Designing a minibinder against an HxlR-type helix-turn-helix protein

An arginine stands on one of the target's helices, directly beside a glutamate, on a face that also carries other basic side chains and a proline-containing loop. The target is a bacterial HTH hxlR-type domain-containing protein, and the starting design was a helical minibinder of 91 residues. All structures here were predicted, and each outcome comes from a computed score for the interface that no experiment has confirmed.

Target sequence: MDKNKKYNCFFEFTLDIVGGKWKPIILYYININSVARHSELKRFIPSINERMLTRQLRELEEDNLIERKVYPVVPPKVEYRLTEYGKSLIPILKSLVLWGKDYAKAIKFDNFKMDLPE

Starting binder sequence: MSEELRRLVRRLRRLFRRVFERLGEDVEELERDFRDIRRRLRRGESVSRQLAYYDGLAYSYYDNGKITPEEYMAIYRAIERIWRILREAAQ

Co-folded model of the target and the binder:
Amino acid sequence: MDKNKKYNCFFEFTLDIVGGKWKPIILYYININSVARHSELKRFIPSINERMLTRQLRELEEDNLIERKVYPVVPPKVEYRLTEYGKSLIPILKSLVLWGKDYAKAIKFDNFKMDLPE
Amino acid sequence: MSEELRRLVRRLRRLFRRVFERLGEDVEELERDFRDIRRRLRRGESVSRQLAYYDGLAYSYYDNGKITPEEYMAIYRAIERIWRILREAAQ
């Protein structure tokens, strides 16, 4: 979120926080698995590159939707989990999933991976 | 900006440049970013967000098997030393 930006409406503000292709997918994956590492997120979202993934994670952390845990080993182990604000978005994301499932059925689209989480 | 800080920023840039060249990443973007980092440091401006980005990027490459543990630790130590100097200068 840009603290100097004047928003036209709450929806614009919401999209600046959690919008785009990657942030909802990242939050969804972290919720399903409770915790995630960079490599796990990259495997789940193979089309995201490391530079973009790093940016998305830093922004989500700055906006207090995820938190980063660094284990004091050599090399460091880094994990991400949802904050309470991040968790509060999950019901909204699940509603989007339900809408998408109904829409996919309506247009007869079935090109999904077999292990897609609900 | 101190001589040690200048040396560490140059080392960090060189470490990342080698990685970017090997991985086919955007070297021009890297060079622009490090020019901006050096400019901000000369002006006494914050580089905390930029350092945090490169710290996270190095870890992402490491965790995804794109750089070796040795490469990652060299970058990690350089960034940690830069942060220490900046914290001490702020006291």

The starting binder laid its third helix across the site, reaching from that arginine, the target's Arg51, to the target's Arg37 and His38. Its fourth helix met the target's loop at Val74, Pro75 and Pro76. Each mutant was made from the current lead and compared with it.

Aspartate in place of Tyr59, on the binder's third helix, gave lower predicted affinity. The tyrosine had rested against the target's His38, Lys77 and Val78, hydrogen bonding to Arg37 and the Val78 backbone. The mutant could not be placed reliably on the target. An acid might seem suited to these basic surroundings, but aspartate probably lacked the reach and surface to replace the ring. The starting design stayed.

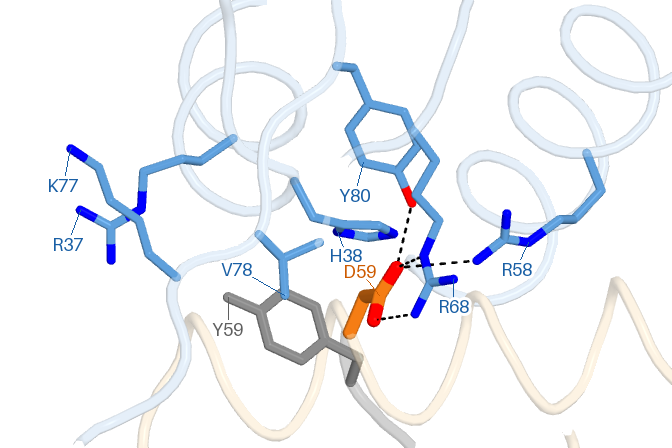
Aspartate in place of binder Tyr59, with the old side chain gray, the new one orange, and target residues including Arg37, His38, Lys77 and Val78 blue. Here and below, any dashes link polar atoms that lie close in one sampled model; the text counts only contacts that most of the models share.

Histidine in place of Tyr61 on the third helix, together with valine in place of Tyr76 on the fourth, was inferior by the score. These tyrosines had lain against the target's Glu50 and Pro76, respectively. Both replacements were smaller, which may have cost packing, but the modelled complex was too uncertain to show new contacts and neither could be blamed alone. Both were dropped.

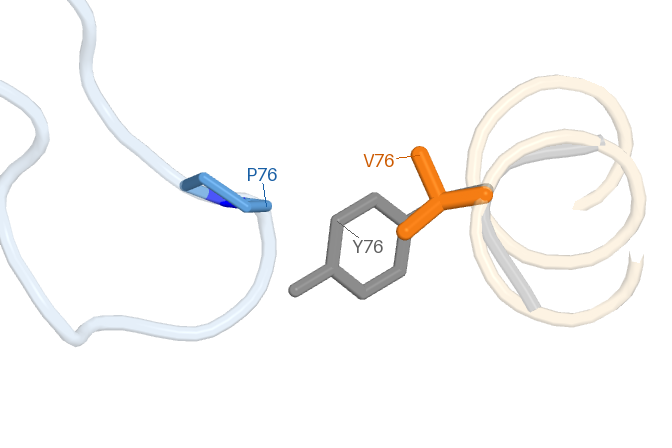
Valine in place of binder Tyr76 near target Pro76, with the mutant superimposed on the earlier design's pose.

Glycine in place of Asp26, in the binder's first loop, and aspartate in place of Gly56, on the third helix, were together predicted to strengthen binding. Asp26 had only grazed the target's Arg51, whereas Gly26 hydrogen bonded to it through the backbone. Gly56 had scarcely reached the target's His38 and Thr54, but Asp56 formed salt bridges with Arg58 and Arg68. The binder's Tyr53 and Tyr59 also gained contacts. Putting an acid between arginines is an appealing explanation, although the substitutions were not separated. This mutant became the current lead.

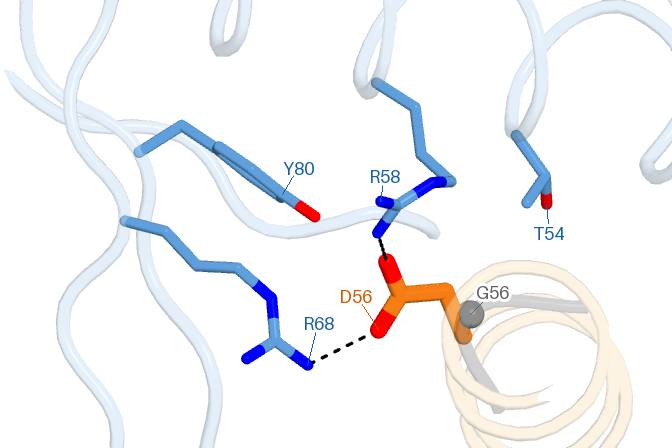
Aspartate in place of binder Gly56, with target Thr54, Arg58, Arg68 and Tyr80.

Asparagine in place of Gln50, on the third helix, left predicted affinity essentially unchanged. Neither amide made a lasting contact with the target, so shortening the side chain presumably mattered little. Gln50 was retained.

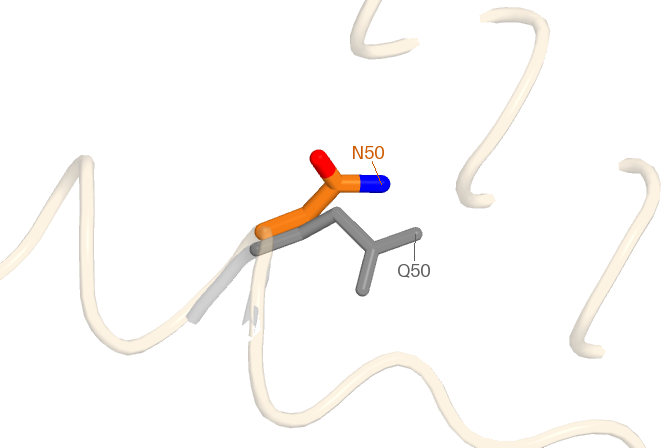
Asparagine in place of binder Gln50, with no target residue near enough to draw.

With glutamate in place of Phe20, on the first helix, predicted affinity was much higher. The phenylalanine had leaned on the target's Arg51, and the glutamate formed a salt bridge with it. Other binder residues regrouped around that arginine: Asp33 gained a salt bridge, Tyr54 a hydrogen bond and Glu29 closer packing, while Glu25 lost its salt bridge and Gly26 its hydrogen bond. A nest of carboxylates apparently suited the positive guanidinium group better than an aromatic face did. Glu20 was carried forward.

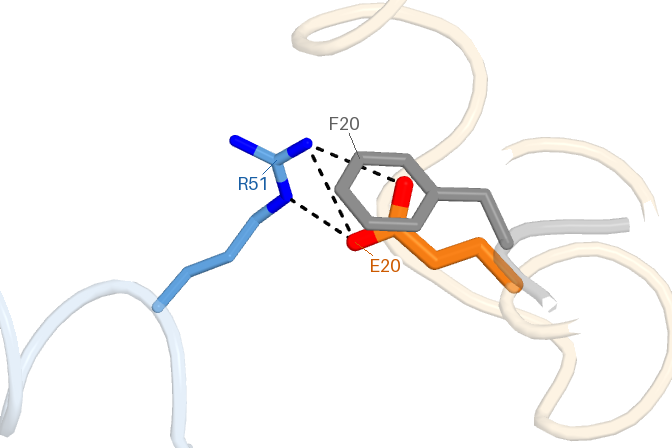
Glutamate in place of binder Phe20, beside target Arg51.

Aspartate in place of Tyr53 on the third helix, combined with serine in place of Tyr72 on the fourth, was predicted to weaken binding greatly. Tyr53 had covered the target's Thr54, Arg55 and Arg58 and hydrogen bonded to the Arg51 backbone, while Tyr72 had lain on Pro75 and Pro76. No dependable binding arrangement emerged for the mutant. Short polar groups probably left too little surface at one or both positions, and the current lead stood.

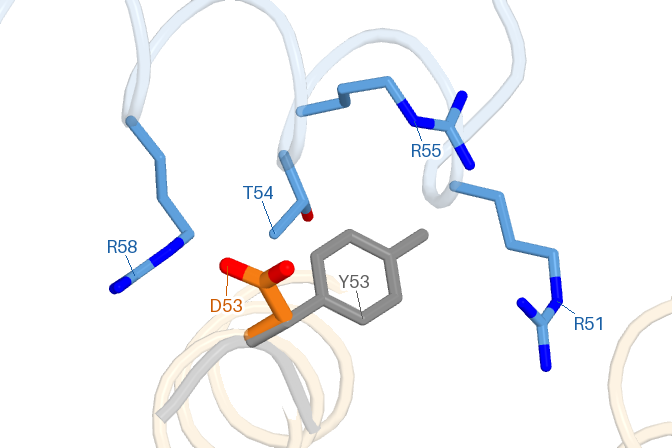
Aspartate in place of binder Tyr53, overlaid on the earlier design's pose, with target Arg51, Thr54, Arg55 and Arg58.

Arginine in place of Trp83, on the fourth helix, was superior by the score. Neither residue touched the target consistently, so the contacts did not explain the gain. The substitution joined the current lead.

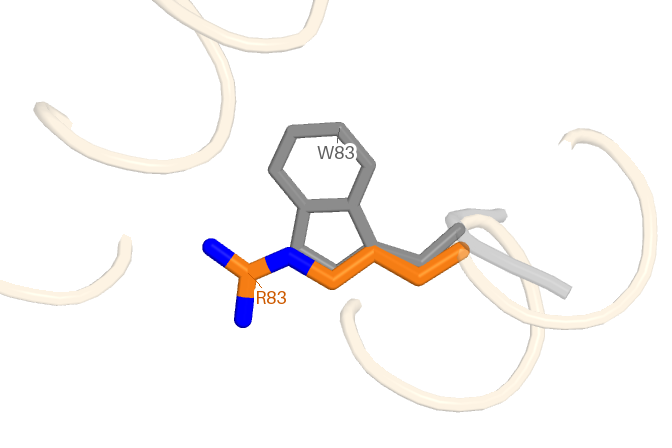
Arginine in place of binder Trp83, with the target too distant to draw.

Predicted affinity was lower with alanine in place of Tyr53. The methyl group kept none of the tyrosine's contacts along the target helix from Arg51 to Arg58. The binder's nearby Asp56 also shifted its packing from the target's Arg58 to Thr54. This single substitution showed that Tyr53 mattered in its own right, probably because a broad ring can lie along the arginine side chains while its hydroxyl reaches the backbone. The tyrosine stayed.

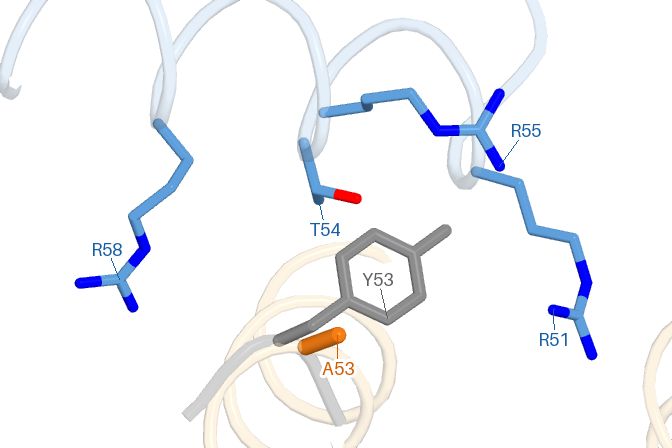
Alanine in place of binder Tyr53, opposite target Arg51, Thr54, Arg55 and Arg58.

Tyrosine in place of Asp56 and leucine in place of Tyr59, both on the third helix, made a mutant far inferior by the score. Tyr56 lay against the target's Arg58 and Arg68 and hydrogen bonded to Glu61, but the aspartate's salt bridges were gone. Leu59 touched only the target's Val78, giving up the tyrosine's packing on His38, Pro76 and Lys77 and its hydrogen bonds to the backbone. Lost charge pairing and a poorly filled niche could each have contributed. Neither substitution was kept.

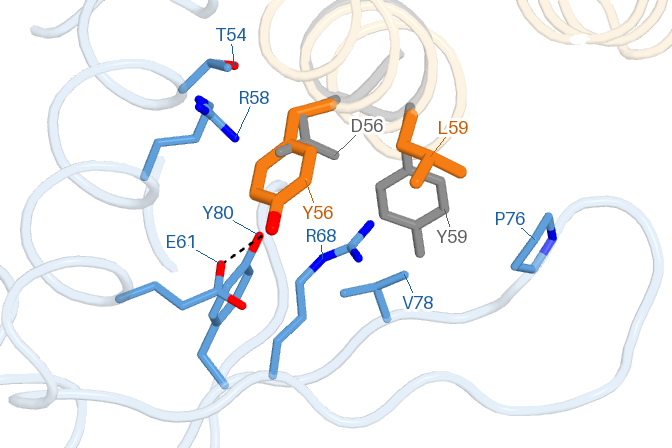
Tyrosine in place of binder Asp56 and leucine in place of Tyr59, with target residues including Arg58, Glu61, Arg68 and Val78.

Glycine in place of Ala58, on the third helix, made no appreciable difference to predicted affinity. Although its neighbors in the helix met the target, this position made no persistent contact with or without its methyl group. The current lead kept alanine.

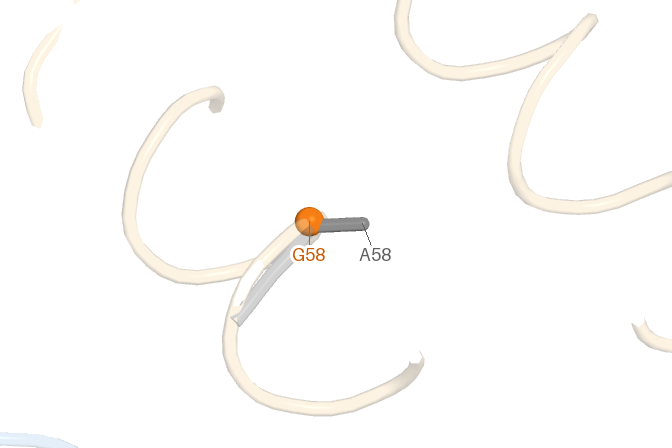
Glycine in place of binder Ala58, with no target residue in drawing range.

Arginine in place of Glu25 in the first loop, with serine in place of Asn64 on the third helix, gave much lower predicted affinity. Glu25 had touched the target's Asn49 and sat near the like-charged Glu50, with which Arg25 now formed a salt bridge. However, Ser64 merely brushed the target's Ser39, Lys42 and Glu50, where asparagine had fitted closely. The binder's Lys66 also came near the like-charged target Lys42, and Asp56 lost its packing against Arg58. The new ion pair apparently could not offset these changes, though the responsible substitution was not identified. Both were discarded.

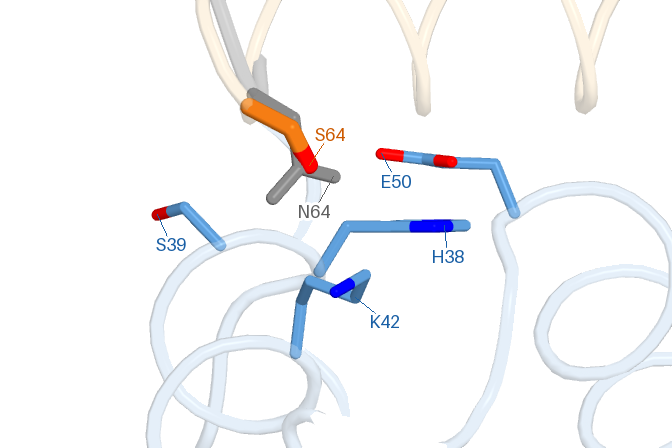
Serine in place of binder Asn64, with target His38, Ser39, Lys42 and Glu50.

Glutamate in place of Arg77, on the fourth helix, was about level by the score. Neither side chain engaged the target steadily, which suggests that adding negative charge did little without a partner in reach. Arg77 remained.

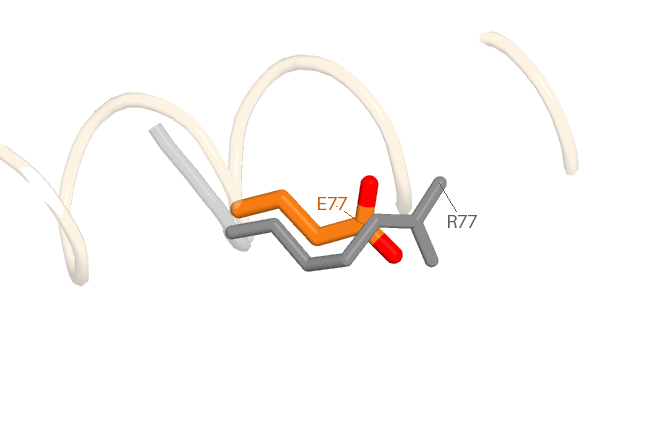
Glutamate in place of binder Arg77, with no target residue close enough to show.

Alanine in place of Gly26 in the first loop, paired with lysine in place of Tyr72 on the fourth helix, was predicted to weaken binding. Ala26 lost the glycine's faint contact with the target's Arg51, and Lys72 did not hold the tyrosine's place on Pro75 and Pro76. The binder's Leu57 gained contact with the target's Thr54, but Tyr59 lost its packing on Pro76 and Met73 its packing on Val74. A charged residue may have suited this nonpolar loop poorly, although an effect of the alanine could not be excluded. The current lead was unchanged.

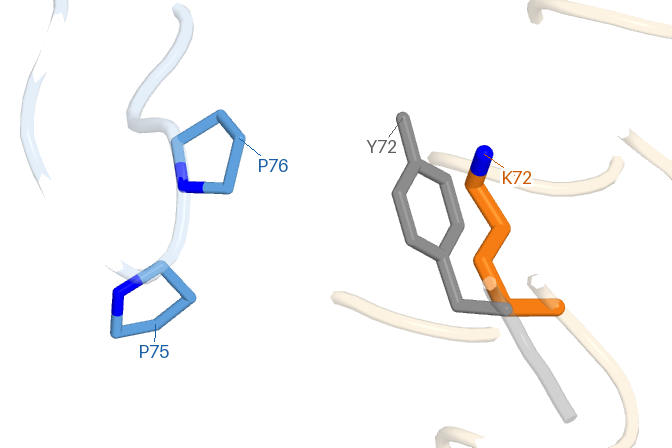
Lysine in place of binder Tyr72, near target Pro75 and Pro76.

Glycine in place of Ala58, this time with leucine in place of Tyr72, gave higher predicted affinity. Position 58 still had no lasting target contact. Leu72 only skimmed the target's Pro75 and Pro76, yet the binder's Pro69 now settled against Pro75 and Tyr76 against Pro76. Since Gly58 alone had been neutral in the same background, the gain pointed to the leucine, or to the pair acting together. A smaller hydrophobic residue may have let its neighbors approach the loop. Both substitutions entered the current lead.

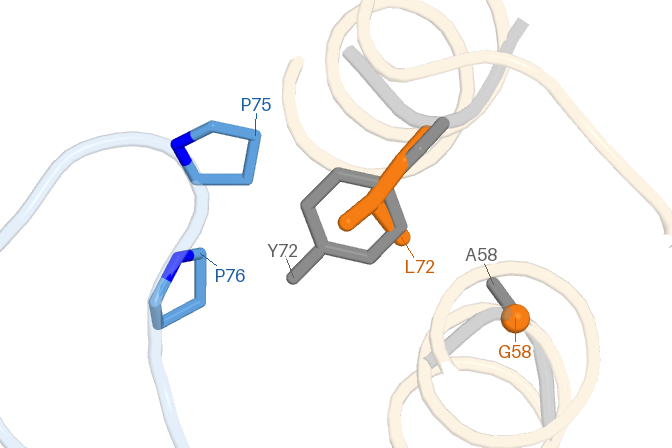
Leucine in place of binder Tyr72 and glycine in place of Ala58, with target Pro75 and Pro76.

Histidine in place of Leu57, on the third helix, was predicted to weaken binding sharply. The leucine had nestled against the target's Glu50, Arg51 and Thr54, and the mutant had no trustworthy placement on the target. Charged residues also have nonpolar stems, and a branched aliphatic side chain probably fitted these better than a flat, polar imidazole. Leu57 was preserved.

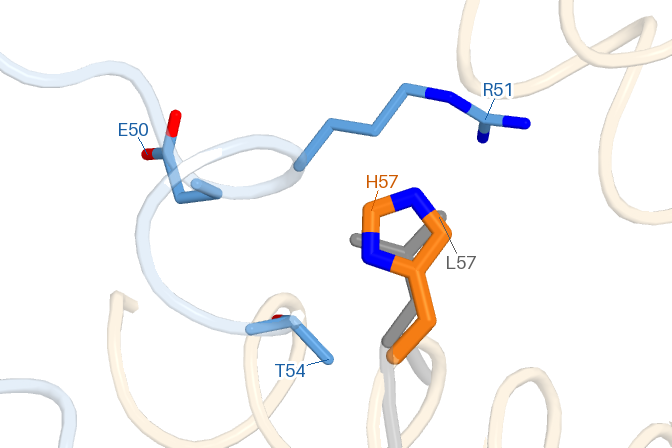
Histidine in place of binder Leu57, with target Glu50, Arg51 and Thr54.

Glutamine in place of Glu29 on the second helix, together with arginine in place of Tyr59, was inferior by the score. Gln29 still touched the target's Arg51 but lacked the glutamate's salt bridges to Arg51 and Arg55. Arg59 kept only the packing on the target's Val78 and brought a positive charge near Arg68. The binder's Ser60 and Asn64 found new hydrogen bonds, while Asp63 lost its hold on the target's His38. Either substitution could plausibly have worsened the charge match with this basic face, and neither was adopted.

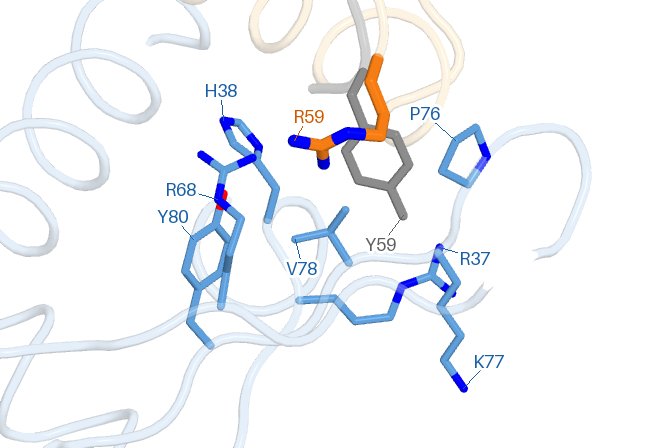
Arginine in place of binder Tyr59, with target residues including Arg37, His38, Arg68 and Val78.

The best design overall was thus the lead carrying Glu20, Gly26, Asp56, Gly58, Leu72 and Arg83. It was far superior to the start by the score, and its interface was modelled with confidence.

Final binder sequence: MSEELRRLVRRLRRLFRRVEERLGEGVEELERDFRDIRRRLRRGESVSRQLAYYDDLGYSYYDNGKITPEELMAIYRAIERIRRILREAAQ

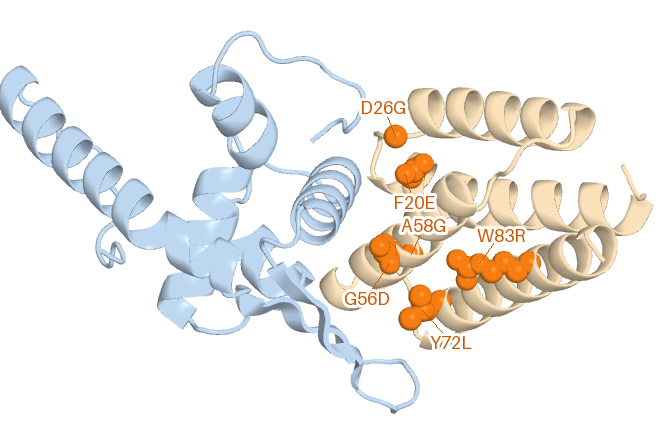
The final complex, with the target pale blue, the binder pale orange and the side chains that differ from the start as orange spheres.

For this target, the predictions favor acids placed within direct reach of its arginines. The binder's Glu20, Glu29 and Asp33 surrounded the target's Arg51, Asp56 paired with Arg58 and Arg68, and Asp63 met Arg37. Of these, only Glu20 was tested as a lone substitution. At the edges, the binder's Arg49 and Lys66 answered the target's Glu62 and Glu50.

Between the charges, the predictions favor close packing from the binder's third helix: tyrosines at 53 and 59 for their broad rings and hydrogen bonds, leucine at 57, and probably asparagine at 64. The target's proline loop appears to prefer nonpolar company, here the binder's Pro69, Leu72, Met73 and Tyr76. The predictions argue against shrinking Tyr53 or Tyr59, even to an acid, and against histidine at 57. With less certainty, since those substitutions came in pairs, they also discourage removing the acids at 29 and 56 or placing a positive charge at 59 or 72.